The target is a protein containing a HicB-like antitoxin domain, a family known from toxin-antitoxin systems. Its site spans strands, neighbouring loops and one face of a helix.

Target sequence: MPVKYELIIYWSESDQAFIVEVPELPGCMADGQTYVEAVTNAEIIIREWIETAQELGRDIPTPKGRLIYA

The binder is a 124-residue nanobody, starting from: QVQLVESGGGLVQAGGSLRLSCAASGFTDGIYYRAWFRRAPGKEREFVAAINVLLGDTFYTDSVKGRFTISRDHAKNTVSLQMNSLRPEDTAVYYCAAARILGEDGDERGFKYWGQGTRVTVSA

The two are predicted to dock like this:
């Protein structure tokens, strides 16, 4: 199933890795040594986040598309 | 696969300090969160503190804020819990736990990996 949440990707110098954060899913993030690797890992973590939320009866946010930043 | 080993528990007088450590071994890639939970005699296990070992963000239950500090050591793949100003009600078995995602409200059900626990006793 394709995931549709917005991703924020940046390089972390201290961790020597690309970080993917998923603002709409609290506690959901991934990393990798390339953009592609980091996004691939993020898709896996997003699926796990959703599966865990379903198992535990937590709310699953509806993807909102392009988010508005301050 | 992932193994967590706690150390540093013991007996301490009220007002004293202890430092707990949790060493992780095995394949820890993608397991971003470490947490401490504790179980006092006759009580349910409760959340104490958590850290994102990649980003460094920390989270604390209210009763330990300002007294306990969770920290990480990338080189040793360990996290520590510095416990200052200890009180008798902090007496518990402290467990290290790990998860790929951090659930809301310190819910232990989201943590898949657990250590065996280390006992902390705070005497009056």
């Amino acid at each position: 199933m394709p995931v549709k949440y917005e991703l924020i990707i940046y390089w972390s110098e201290s961790d020597q890795a690309f970080i993917v954060e998923v603002p709409e899913l609290p506690g959901c993030m991934a990393d990798g040594q390339t953009y592609v690797e980091a996004v691939t890992n993020a898709e896996i973590i997003i699926r796990e986040w959703i599966e865990t939320a379903q198992e535990l009866g937590r709310d699953i946010p509806t993807p909102k598309g392009r988010l508005i930043y301050a | 696969q992932v193994q967590l080993v706690e150390s540093g528990g013991g007996l301490v007088q009220a007002g004293g300090s202890l430092r707990l450590s949790c060493a992780a071994s095995g394949f820890t890639d993608g397991i971003y969160y470490r947490a401490w939970f504790r179980r006092a005699p006759g009580k349910e296990r409760e959340f104490v503190a958590a850290i994102n070992v990649l980003l460094g963000d920390t989270f604390y239950t209210d009763s330990v804020k300002g007294r306990f500090t969770i920290s990480r050591d990338h080189a040793k793949n360990t996290v520590s819990l510095q416990m200052n100003s200890l009180r008798p009600e902090d007496t518990a078995v402290y467990y290290c736990a790990a998860a790929r995602i951090l659930g809301e409200d310190g819910d232990e059900r989201g943590f898949k990996y657990w250590g065996q626990g280390t006992r902390v006793t705070v005497s009056a």

All structures and binding effects here are computed, not measured, and may be mistaken. Numbering is sequential along each chain and follows no antibody scheme. Each design is made from, and compared with, the best so far, called the reference.

Q: In the binder, Y32 of CDR1 lies against target M29, A30 and D31 and hydrogen-bonds to D31, while D107 of CDR3 forms a salt bridge with target R58. Is Y32F/D107N favourable for binding?

A: It is predicted to be highly unfavourable, and no reliable bound arrangement emerges. Losing the hydroxyl, the charge or both could be responsible.

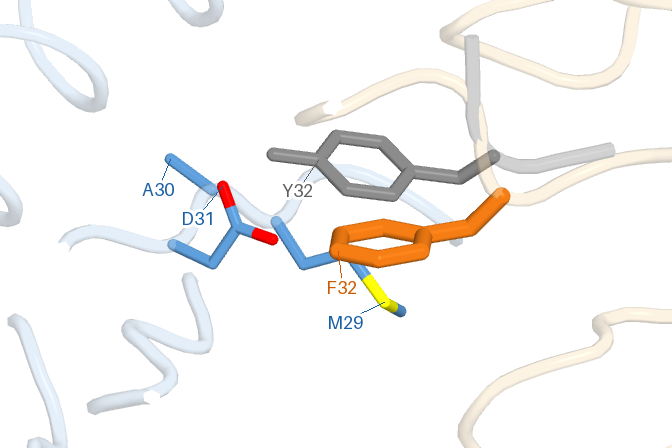
Y32F is shown near target M29, A30 and D31, with the old side chain gray, the new one orange and target residues blue. Only one of the repeated predictions is pictured each time, with dashes for its possible hydrogen bonds; only those that persist from model to model count as bonds in the text.

Q: G103 and E104 in CDR3 only graze target R58. Does G103S/E104D cost any binding?

A: No, it gains predicted binding and becomes the reference. S103 has no steady partner and D104 just brushes target P26, so their contacts do not explain the gain. Elsewhere, binder R100 reaches target I45 and binder D107 reaches target L56, suggesting that the loop settles differently.

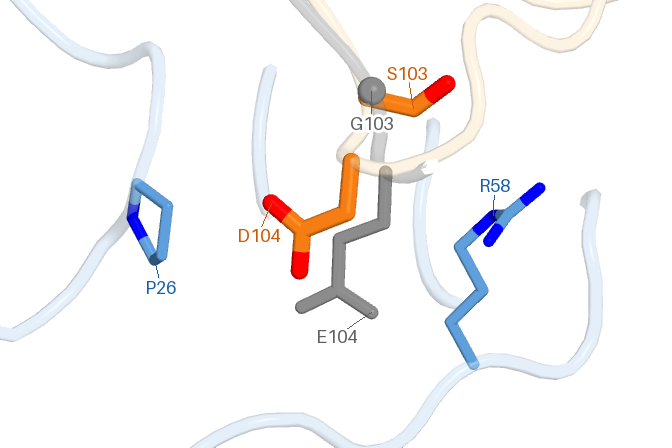
G103S and E104D are shown with target P26 and R58.

Q: D104E restores glutamate where aspartate brushes target P26. Is binding diminished?

A: No, modelled binding is enhanced, and this design, which keeps S103, is the new reference. E104 meets target R58 through packing, a salt bridge and a backbone hydrogen bond. Its extra length probably brings the opposite charges together.

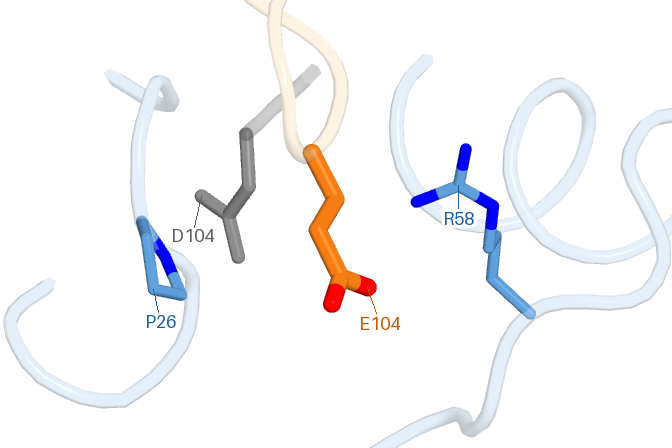
D104E is shown with target P26 and R58.

Q: G110 in CDR3 makes only glancing contact with target T52. What does G110V do to binding?

A: Nothing notable is predicted, so the reference stays. Valine merely skims target T52 and L56, apparently adding little, and binder E104 shifts from target R58 to P26.

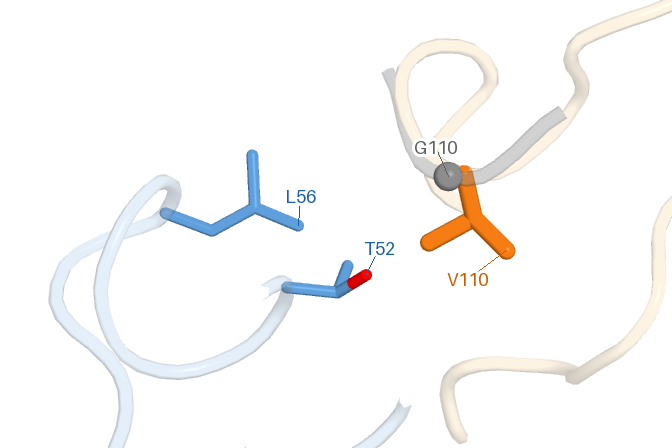
G110V is shown with target T52 and L56.

Q: In CDR3, R100 rests on target I45 and E48, forming a salt bridge with the latter, and S103 grazes target T52 and L56. Would R100K/S103F be an upgrade?

A: Yes, a predicted upgrade, and both mutations carry forward. K100 keeps the packing without the salt bridge, while F103 nestles against target W49, T52, A53, L56 and R58. Covering this largely nonpolar patch with a ring plausibly helps, though neither mutation is tested alone. Binder E104 loosens its hold on target R58 and lies against P26.

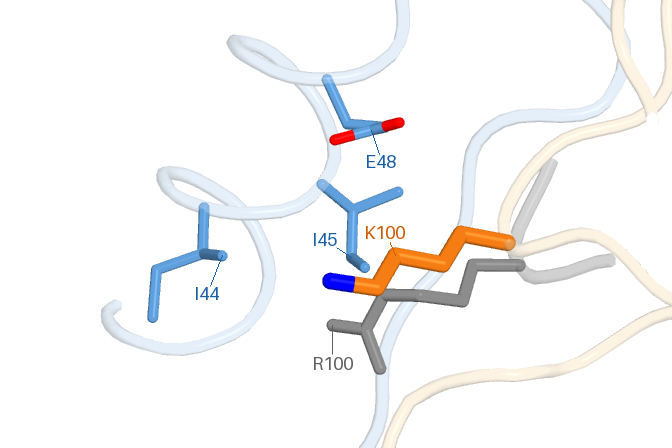
R100K is shown with target I44, I45 and E48.

Q: Y33 in CDR1 touches target G27 and hydrogen-bonds to its backbone. Does Y33L raise binding?

A: It doesn't; computed binding drops sharply, and the nanobody cannot be placed with confidence. Leucine has neither the reach nor the hydroxyl that this backbone contact probably requires.

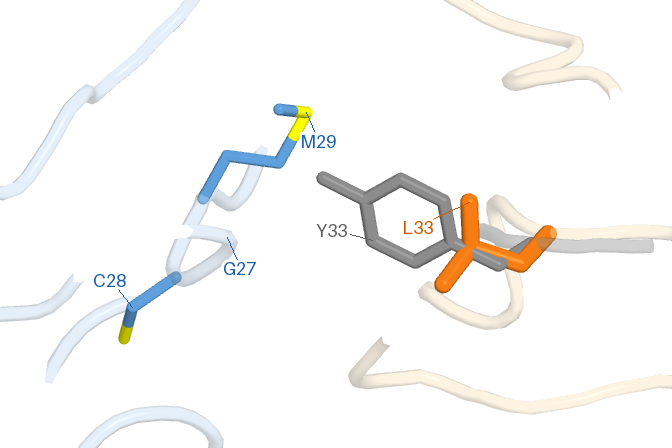
Y33L is shown with target G27, C28 and M29.

Q: L54 in CDR2 sits against target D15 and D31. Is L54H favourable or unfavourable?

A: Unfavourable, by prediction. Histidine keeps target D15 but trades D31 for M29. Its flat, polar ring may fit here less well than leucine does.

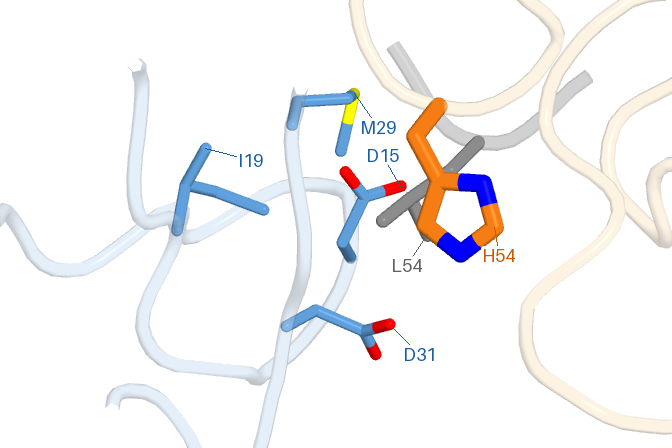
L54H is shown with target D15, I19, M29 and D31.

Q: Binder Y32 contacts target M29, A30, D31 and I45, and binder F103 covers the patch around target W49. Does Y32R/F103E cost any binding?

A: Yes, the predicted loss is large, with no dependable model of the complex. Both aromatic rings give way to charges, which likely suit these partly nonpolar surfaces poorly, but their effects cannot be separated.

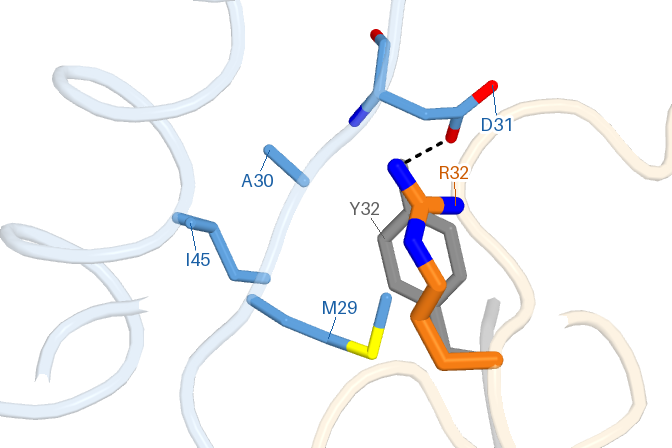
Y32R is shown with target M29, A30, D31 and I45.

Q: In CDR3, I101 leans on target W49 and D105 forms a salt bridge with target R58. Is binding diminished in I101V/D105I?

A: Yes, expected binding is greatly diminished. V101 still meets target W49 and adds T52, but I105 finds no lasting partner, and binder L102 loses its backbone hydrogen bond to target G27. The missing salt bridge is a plausible cause, though valine may contribute.

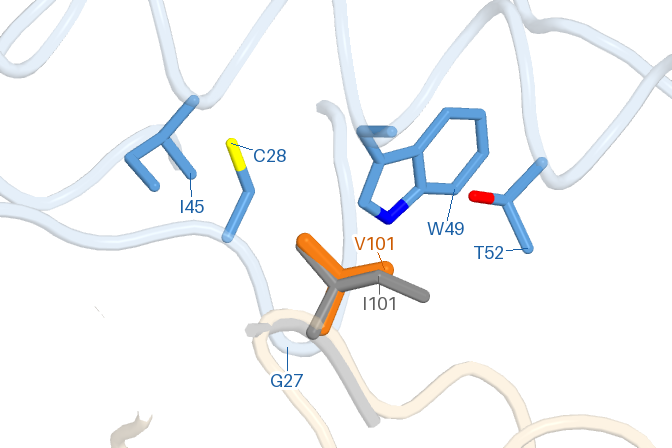
I101V is shown with target G27, C28, I45, W49 and T52.

Q: Binder Y32 hydrogen-bonds to both the side chain and backbone of target D31, and binder L54 touches target D15 and D31. What does Y32H/L54V do?

A: It severely weakens predicted binding. H32 lies on target M29 and A30 and bonds to the M29 backbone, while V54 touches only M29. Neither shorter side chain reaches D31, which may explain the loss.

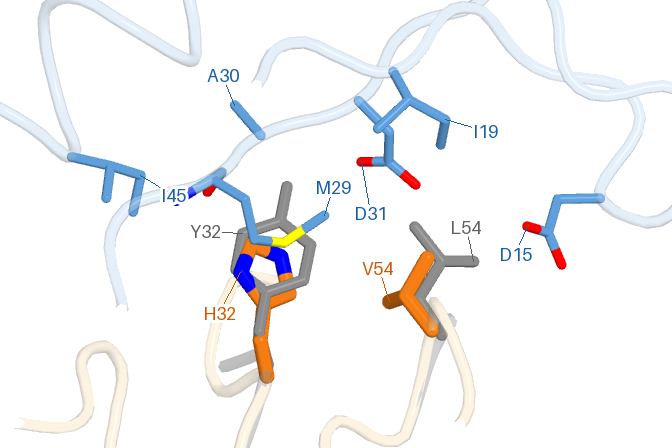
Y32H and L54V are shown with target D15, M29, A30 and D31.

Q: Binder K100 lies along target I45 and E48, and binder D105 pairs with target R58. Would swapping in K100T/D105W be an upgrade?

A: No, it is modelled as a steep downgrade. T100 keeps both contacts and hydrogen-bonds to target E48, but W105 has no stable contact, and the bond from binder L102 to target G27 disappears again. Suspicion falls on position 105, without proof.

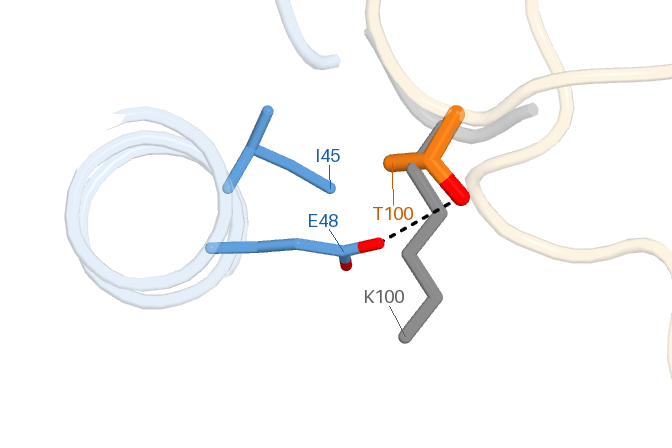
K100T is shown with target I45 and E48.

Q: L102 in CDR3 makes a backbone-to-backbone hydrogen bond with target G27. Does L102T raise binding?

A: It doesn't; it lowers predicted binding. T102 loses that bond and only skims target P26, G27 and W49, although binder E104 now bonds to G27. Threonine branches close to the main chain and may alter the loop's shape.

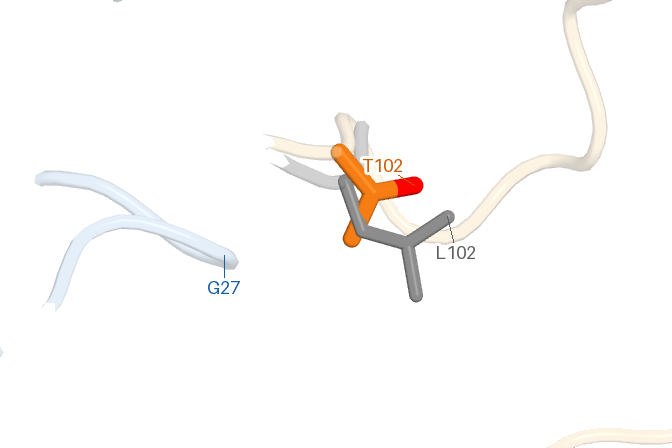
L102T is shown with target G27.

Q: Binder Y33 bonds to target G27, and L55 in CDR2 rests on target I19 and M29. Is Y33W/L55F favourable?

A: It is computed to be strongly unfavourable and gives no trustworthy placement. Either larger side chain might crowd the site, and tryptophan also lacks the tyrosine hydroxyl.

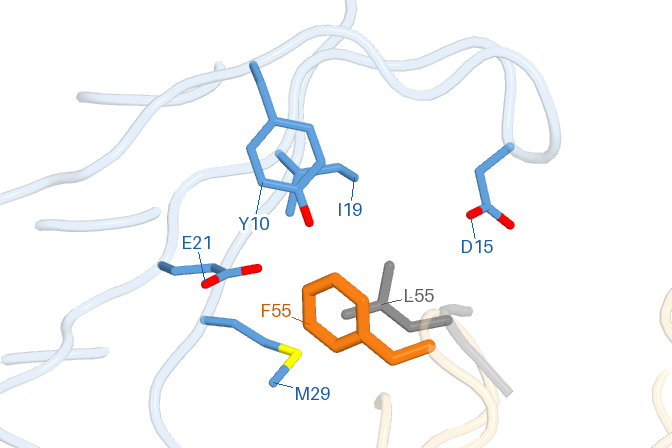
L55F is shown with target Y10, D15, I19, E21 and M29.

Q: Binder Y33 holds the backbone of target G27, and binder D107 pairs with target R58. Does Y33F/D107S cost anything?

A: Yes, much predicted binding is lost. F33 still touches G27 but without the hydrogen bond, and S107 hardly reaches R58. Binder L102 also loses its bond to G27. Either mutation could be loosening the interface.

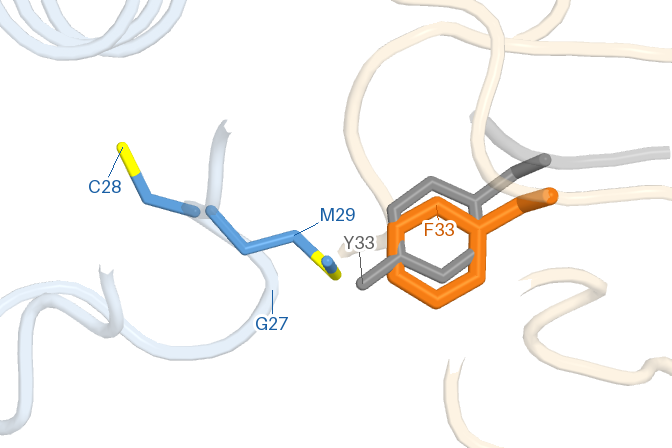
Y33F is shown with target G27, C28 and M29.

Q: Binder L54 contacts target D15 and D31, and binder D105 bridges to target R58. Is binding diminished in L54F/D105L?

A: Yes, drastically so in the prediction. F54 adds target I19 and M29 to the existing contacts, but L105 engages nothing consistently. As in the other designs replacing D105, binder L102 loses its bond to target G27, hinting that the aspartate helps position CDR3.

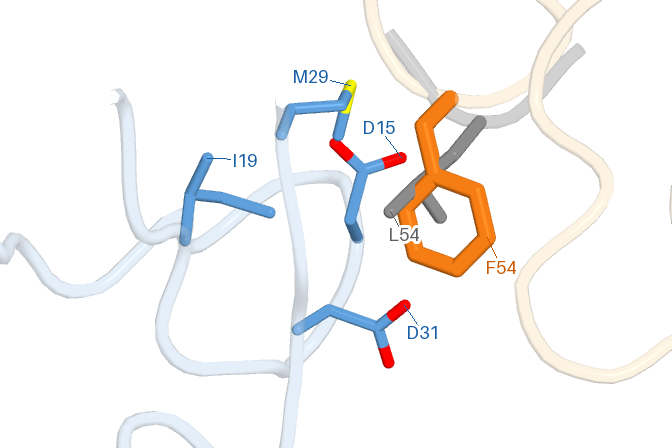
L54F is shown with target D15, I19, M29 and D31.

Q: Binder E104 lies against target P26. What does E104S do to binding?

A: Predicted binding holds steady, and the reference is kept. Serine makes no persistent contact, so glutamate seems dispensable in this version of the loop, where D105 and D107 pair with target R58.

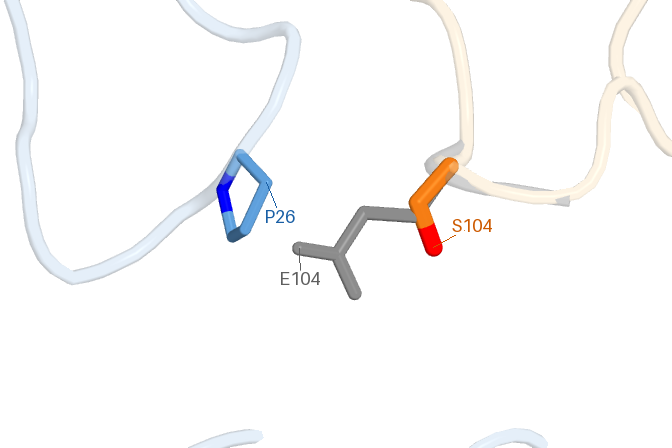
E104S is shown with target P26.

Q: G30 in CDR1 scarcely meets target I45. Would G30H be an upgrade?

A: No, the prediction is more of a wash, and the mutation is not kept. Histidine settles against target N41 and I45, but these added contacts bring no evident benefit.

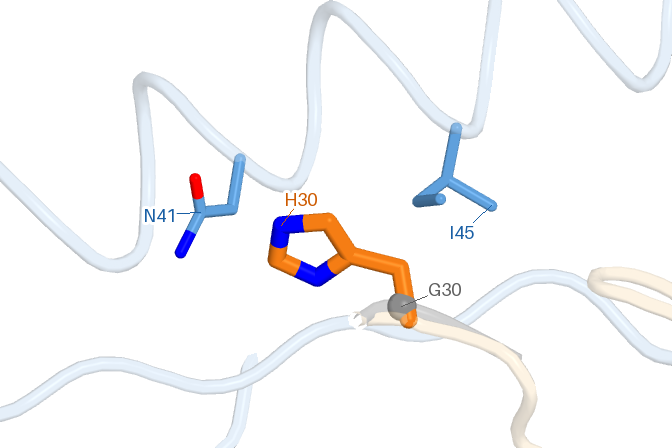
G30H is shown with target N41 and I45.

The best design overall is the one produced by R100K/S103F. It differs from the start by R100K/G103F, has a confidently modelled interface and is predicted to bind far better.

Its sequence is: QVQLVESGGGLVQAGGSLRLSCAASGFTDGIYYRAWFRRAPGKEREFVAAINVLLGDTFYTDSVKGRFTISRDHAKNTVSLQMNSLRPEDTAVYYCAAAKILFEDGDERGFKYWGQGTRVTVSA

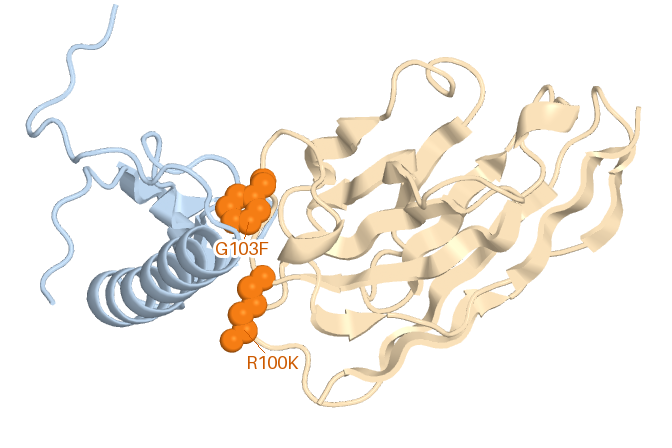
The final complex is shown with the target pale blue, the binder pale orange and the side chains that differ from the start as orange spheres.

Against this target, the predictions favour tyrosines at binder positions 32 and 33, hydrogen-bonding to target D31 and G27, and leucines at 54 and 55 beside the strands. In CDR3 they favour lysine at 100 together with phenylalanine at 103, whose ring covers the helix from target W49 to L56. They also favour keeping binder I101 against target W49, binder L102 bonded to the target G27 backbone, and aspartates at 105 and 107 beside target R58.

Binder positions 30, 104 and 110 tolerate some change, whereas Y33L, L54H and L102T each lower predicted binding alone. Replacing binder Y32, D105 or D107 also looks best avoided, although that evidence comes entirely from paired mutations.